# Fitting a minibinder to a MarR regulator

The target is a MarR-family DNA-binding transcriptional regulator from an unclassified Brevibacterium, and the sequence may represent just one domain.

Target: MELGTADLRILWMFADGKSRTLKEIAAELSLEQSTVNRQINAAMAEGLLQRSRRSGDSAHEISRTEKGARIFEDDVATALTAFASGLDALGDRVDDFLEDFTRFVAAYGSAVRPDDSAVGSDTQ

The binder is a helical miniprotein of 94 residues.

Starting binder: SNYFTFFFLQADDLVEALEEQKDPKKLKMALEVVTALAAGGIYALFGRELAQEFLDEVEKMAKEGKSNEEIAKKVIEIYRKYKKYFDRYLKAKQ

The site is largely helical. It includes a hydrophobic stretch around the target's Phe83, Leu98 and Phe101, a patch around Trp12, and charged residues such as Glu73 and Arg113. All structures and binding outcomes here come from computation, not measurement. Each variant mutates the best binder so far, the incumbent, and is compared with it.

## 1. Phe4 to Tyr, Ala17 to Tyr

In the binder's first helix, Phe4 rests against the target's Leu80 and Phe83, and Ala17 against its Arg113. The model says these mutations weaken the interface. It cannot place the variant reliably, so the cause is uncertain: a hydroxyl may suit the greasy patch poorly, or a ring may crowd position 17.

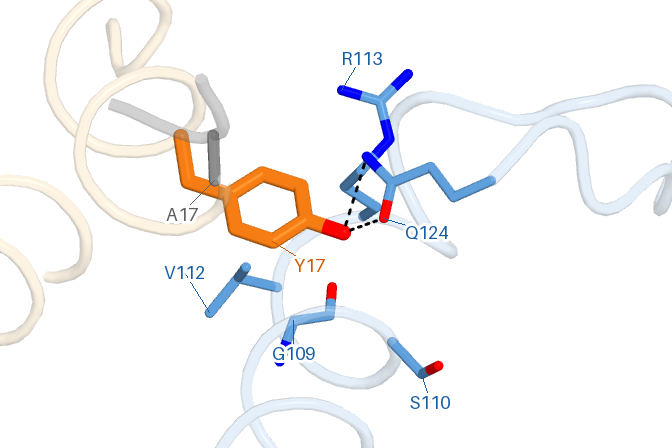
Ala17 to Tyr near the target's Gly109, Val112 and Arg113, with the old side chain gray, the new one orange and target residues blue. Dashes in these pictures mark polar contacts in a single prediction; only those that persist from model to model count as bonds in the text.

## 2. Phe7 to Val, Tyr89 to Glu

Phe7 contacts the target's Phe83, Leu98 and Phe101. Tyr89, in helix 4, lies against the target's Trp12, Ala15, Phe72 and Val76 and hydrogen-bonds to its Glu73. With both replaced, the binder is predicted to bind far worse. No dependable pose emerges, plausibly because two large hydrophobic anchors disappear together.

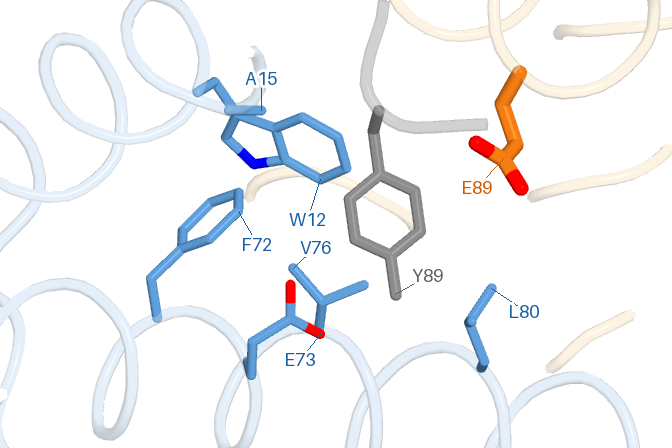
Tyr89 to Glu, overlaid on the earlier pose, with the target's Trp12, Phe72, Glu73 and Val76.

## 3. Phe4 to Ile, Leu50 to Ile

Phe4 meets the target's Leu80 and Phe83, while Leu50, in helix 3, touches its Thr5. In a word, the prediction is better. Ile4 keeps both partners and Ile50 additionally reaches the target's Arg9, although binder Lys84 loses its salt bridge to target Glu28. The branched side chains may fit more snugly. This variant becomes the incumbent.

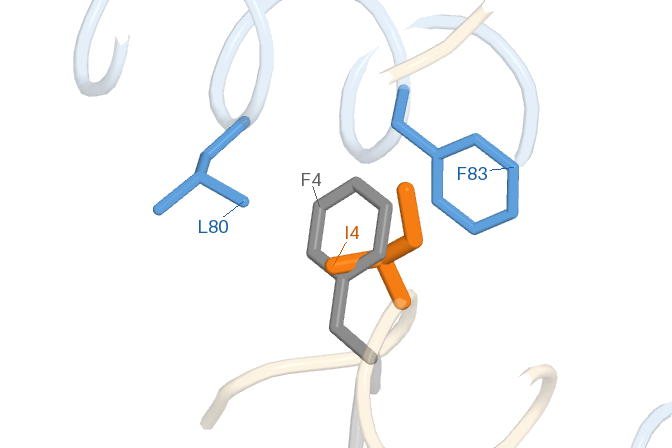
Phe4 to Ile beside the target's Leu80 and Phe83.

## 4. Met29 to Leu, Leu37 to Tyr

In helix 2, Met29 makes a backbone hydrogen bond to the target's Tyr108, and Leu37 grazes its Phe101. The model finds a weaker interface. Both new side chains pack against those partners, but binder Tyr3 loses target Ala84 and binder Phe6 loses target Phe101. The local gains may come at the expense of helix 1.

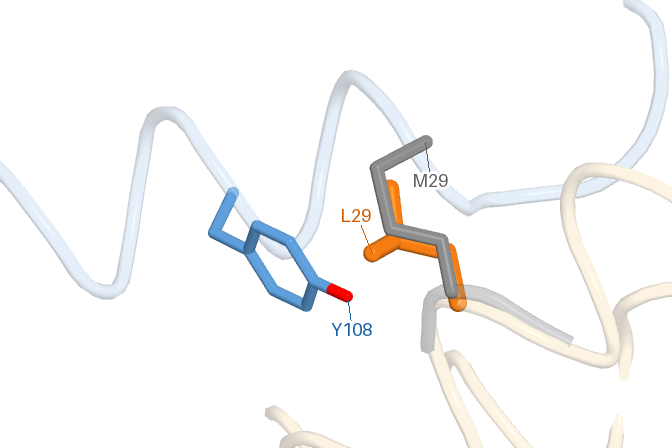
Met29 to Leu beside the target's Tyr108.

## 5. Glu20 to Ala, Met29 to Asp

Glu20 forms a salt bridge with the target's Arg113 and touches its Pro114; Met29 bonds to its Tyr108. If these mutations are made, the binder is expected to bind better. Ala20 retains only Pro114 and Asp29 just brushes Tyr108, but binder Ala17 now reaches target Gly109. Smaller side chains may let the helices settle closer. Both mutations are carried forward.

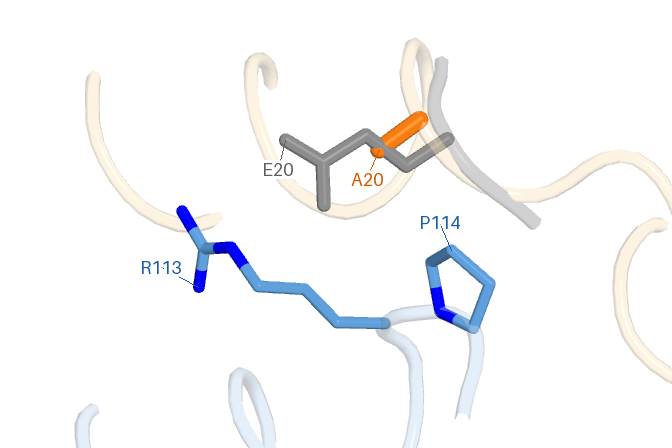
Glu20 to Ala with the target's Arg113 and Pro114.

## 6. Ala17 to Ile, Ala20 to Pro

Ala17 nestles against the target's Gly109, Val112 and Arg113, and Ala20 against its Pro114. The computed verdict is far worse. The new residues keep those neighbors, but binder Asp13 and Glu16 lose their salt bridges to Arg113. Added bulk, or proline's distortion of the helix, may disturb this charged cluster.

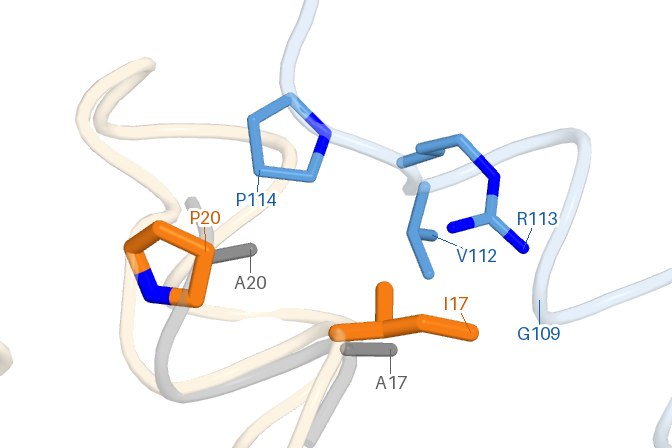
Ala17 to Ile and Ala20 to Pro with the target's Gly109, Val112, Arg113 and Pro114.

## 7. Asp13 to Arg, Ala17 to Tyr

Asp13 holds the target's Arg113 through a salt bridge and a backbone hydrogen bond, and Ala17 sits against the same arginine. The model says the pair greatly weakens the interface. Both new residues touch target Val105, but neither engages Arg113, and binder Glu16 lets go of it too. Reversing a complementary charge is a likely contributor.

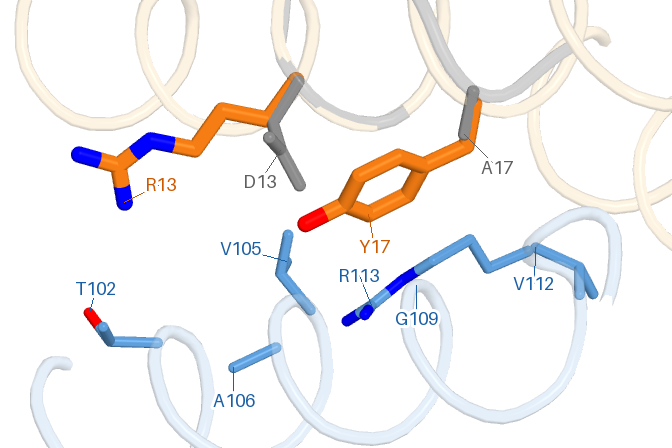
Asp13 to Arg and Ala17 to Tyr near the target's Val105, Gly109, Val112 and Arg113.

## 8. Glu16 to Met, Ala17 to Arg

Glu16 pairs with the target's Arg113, which Ala17 also touches. With these mutations, predicted binding is much poorer. Met16 finds no lasting partner, while Arg17 hydrogen-bonds to the backbone of target Gly109 but brings positive charge close to Arg113. Binder Asp13 also loses that arginine, suggesting that repulsion has replaced attraction.

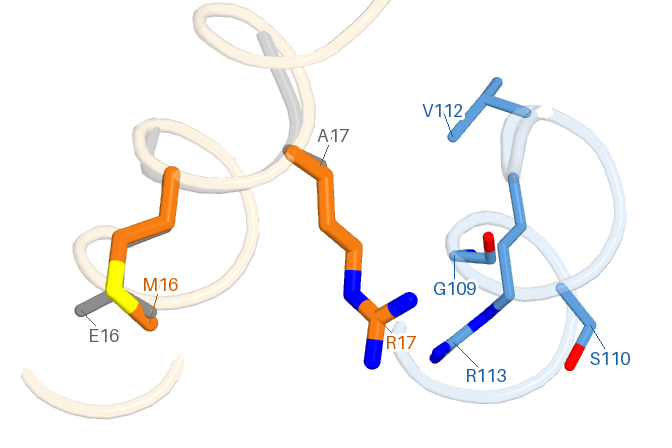
Glu16 to Met and Ala17 to Arg near the target's Gly109, Val112 and Arg113.

## 9. Gly41 to Leu, Tyr85 to Pro

Gly41, in helix 2, has no persistent target contact; Tyr85, in helix 4, lies on the target's Trp12 and Met13. The prediction, in a word, is better. Leu41 still has no steady partner, and Pro85 keeps both of tyrosine's. Binder Leu45 gains a backbone hydrogen bond to Trp12, and binder Asp13 and Lys81 gain packing on target Val105 and Glu28, respectively. The benefit may be indirect, through the seating of the helices. This is the new incumbent.

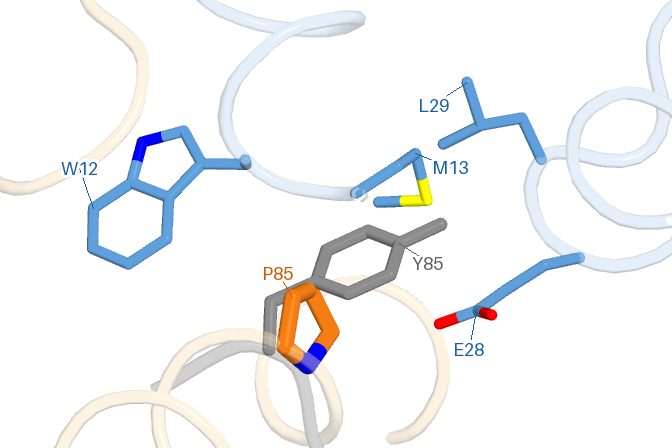
Tyr85 to Pro with the target's Trp12, Met13, Glu28 and Leu29.

## 10. Ala44 to Lys, Leu45 to Lys

Ala44 touches the target's Phe83, and Leu45 both packs and bonds with its Trp12. The model predicts a much weaker interface and settles on no trustworthy arrangement. Long, charged side chains are probably costly to bury against these aromatic rings.

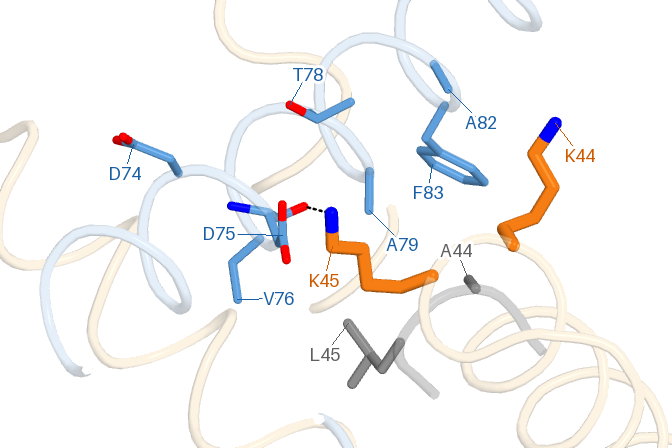
Ala44 to Lys and Leu45 to Lys near the target's Val76, Ala79 and Phe83.

## 11. Ala20 to Lys, Asp29 to Tyr

Ala20 touches the target's Pro114, and Asp29 now makes a backbone hydrogen bond to its Tyr108. If both are enlarged in this way, the binder is predicted to bind worse. Those contacts survive, but binder Asp13, Leu14 and Ala17 lose packing on target Val105, Tyr108 and Gly109, respectively. The extra bulk may ease helix 1 away.

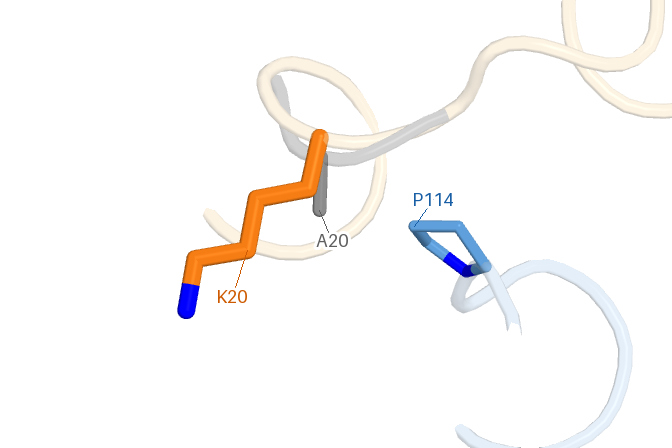
Ala20 to Lys beside the target's Pro114.

## 12. Ile4 to Phe, Ile50 to Asn

Ile4 contacts the target's Leu80 and Phe83, and Ile50 its Thr5 and Arg9. The computed result is far worse. Phe4 keeps the same partners, whereas Asn50 trades its packing for a hydrogen bond to Arg9. Binder Lys81 also shifts from target Glu28 and Leu29 to Ser30. Lost nonpolar contact at position 50 may matter, though the return to Phe4 could share the blame.

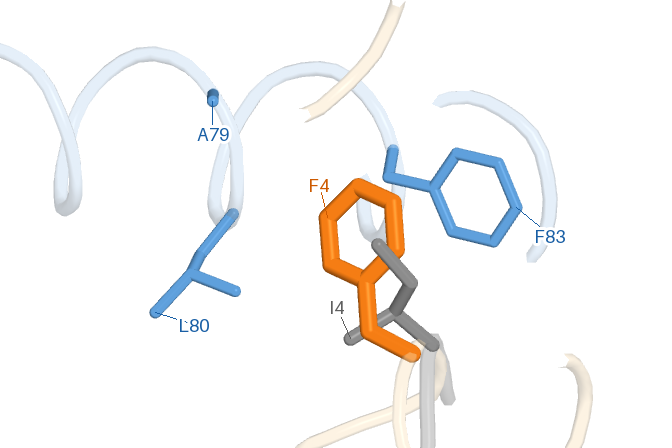
Ile4 to Phe with the target's Ala79, Leu80 and Phe83.

## 13. Tyr3 to Leu, Ala17 to Trp

Tyr3 spans the target's Phe83, Ala84, Leu87, Val94 and Leu98 and hydrogen-bonds to its Asp88. Ala17 fits against target Gly109, Val112 and Arg113. According to the model, these mutations sharply weaken the interface. Leu3 reaches only Ala84 and Leu87, Trp17 engages target Tyr108 and Gly109, and binder Asp13 releases Arg113. One site appears underfilled and the other overfilled.

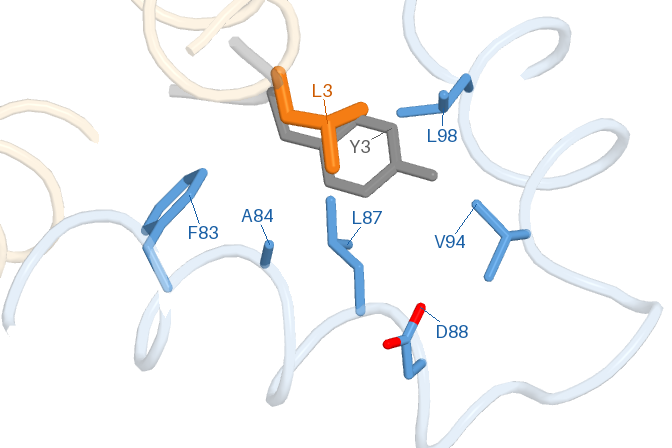
Tyr3 to Leu among the target's Phe83, Ala84, Leu87, Asp88, Val94 and Leu98.

## 14. Tyr3 to Asn, Phe86 to Glu

Tyr3 covers the hydrophobic patch around the target's Leu87, and Phe86, in helix 4, rests on its Trp12. With both made polar, expected binding is far worse. The model yields no convincing pose, consistent with stripping nonpolar surface from two separate parts of the interface.

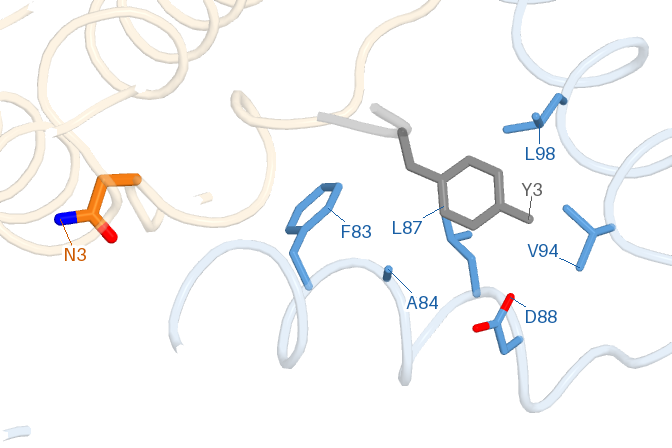
Tyr3 to Asn, overlaid on the earlier pose, with the target's Phe83, Leu87, Asp88 and Leu98.

## 15. Glu16 to Arg, Lys93 to Glu

Glu16 forms a salt bridge with the target's Arg113, and Lys93 another with its Glu73. In brief, the prediction is much worse. Each new residue now sits near a charge of its own sign, so repulsion is the natural explanation, though the two reversals cannot be weighed separately.

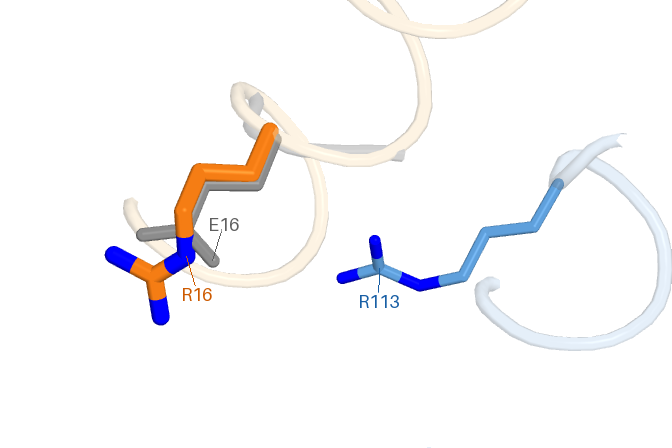
Glu16 to Arg beside the target's Arg113.

## 16. Phe7 to Leu, Phe86 to Val

Phe7 lies among the target's Phe83, Leu87, Phe97, Leu98 and Phe101, and Phe86 against its Trp12. The model says these mutations weaken the interface. Val86 still touches Trp12, but Leu7 retains only Phe83 and Phe101. Hydrophobicity alone seems insufficient where the side chain lacks reach.

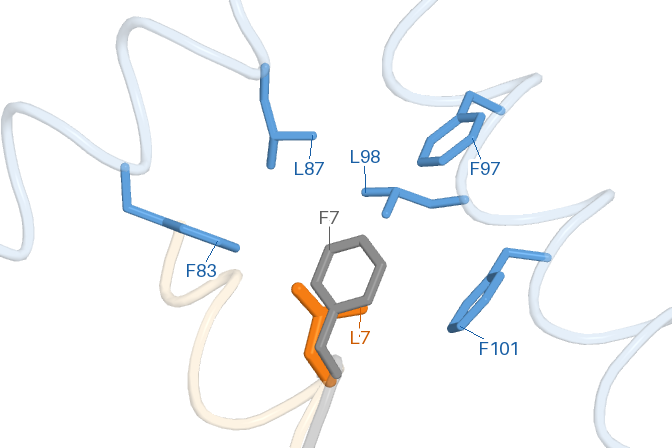
Phe7 to Leu among the target's Phe83, Leu87, Phe97, Leu98 and Phe101.

## 17. Lys81 to Tyr, Phe86 to Leu

Lys81 lies along the target's Glu28 and Leu29, hydrogen-bonding to the latter's backbone; Phe86 contacts its Trp12. If both are changed, the binder is predicted to bind far worse. Tyr81 keeps only the Leu29 packing. Leu86 stays on Trp12, but binder Leu45 loses its hydrogen bond there. The fit around this tryptophan may depend on precise side-chain shape.

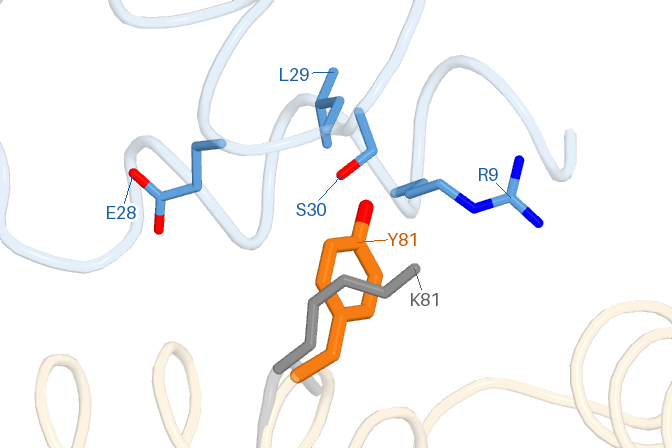
Lys81 to Tyr near the target's Arg9, Glu28, Leu29 and Ser30.

## 18. Ala20 to Arg, Ala44 to Asn

Ala20 touches the target's Pro114 and Ala44 its Phe83. The computed outcome is far worse. Both contacts persist, and Asn44 adds a hydrogen bond to the backbone of target Ala79. However, binder Asp13 loses its salt bridge to target Arg113, and binder Leu14 leaves target Tyr108. Larger polar residues may unseat helix 1.

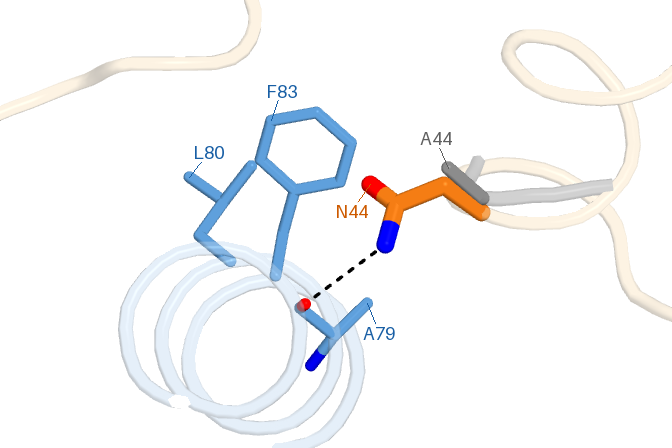
Ala44 to Asn with the target's Ala79, Leu80 and Phe83.

## What the target asks of a binder

The best design is variant 9, which carries Ile4, Ala20, Asp29, Leu41, Ile50 and Pro85. It is predicted to bind far better than the starting binder, with a confidently modelled interface.

Final binder: SNYITFFFLQADDLVEALEAQKDPKKLKDALEVVTALAAGLIYALFGREIAQEFLDEVEKMAKEGKSNEEIAKKVIEIYRKYKKPFDRYLKAKQ

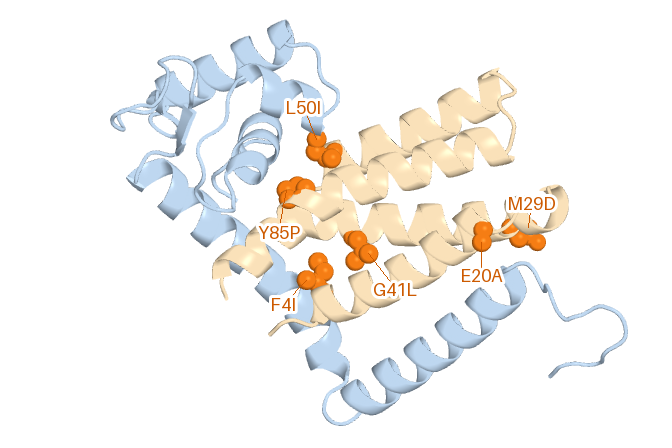
The final complex, with the target pale blue, the binder pale orange and side chains that differ from the start as orange spheres.

Because the mutations came in pairs, preferences at single positions remain inferences. The predictions favor large aromatics at binder positions 3 and 7, with isoleucine at 4, to cover the target's hydrophobic stretch from Leu80 to Phe101. Around target Trp12 they favor the binder's Leu45, Pro85, Phe86 and Tyr89, with nonpolar Ile50 nearby against target Thr5 and Arg9.

At the edges, the predictions favor complementary charge: binder Asp13 and Glu16 for target Arg113, Lys93 for target Glu73, and Lys81 beside target Glu28. Alanine is favored at binder positions 17, 20 and 44, where the surfaces appear to approach closely. The changes to avoid are shrinking the aromatic anchors, putting charge against hydrophobic patches, reversing the charges that face Arg113 and Glu73, and adding bulk where alanine already fits.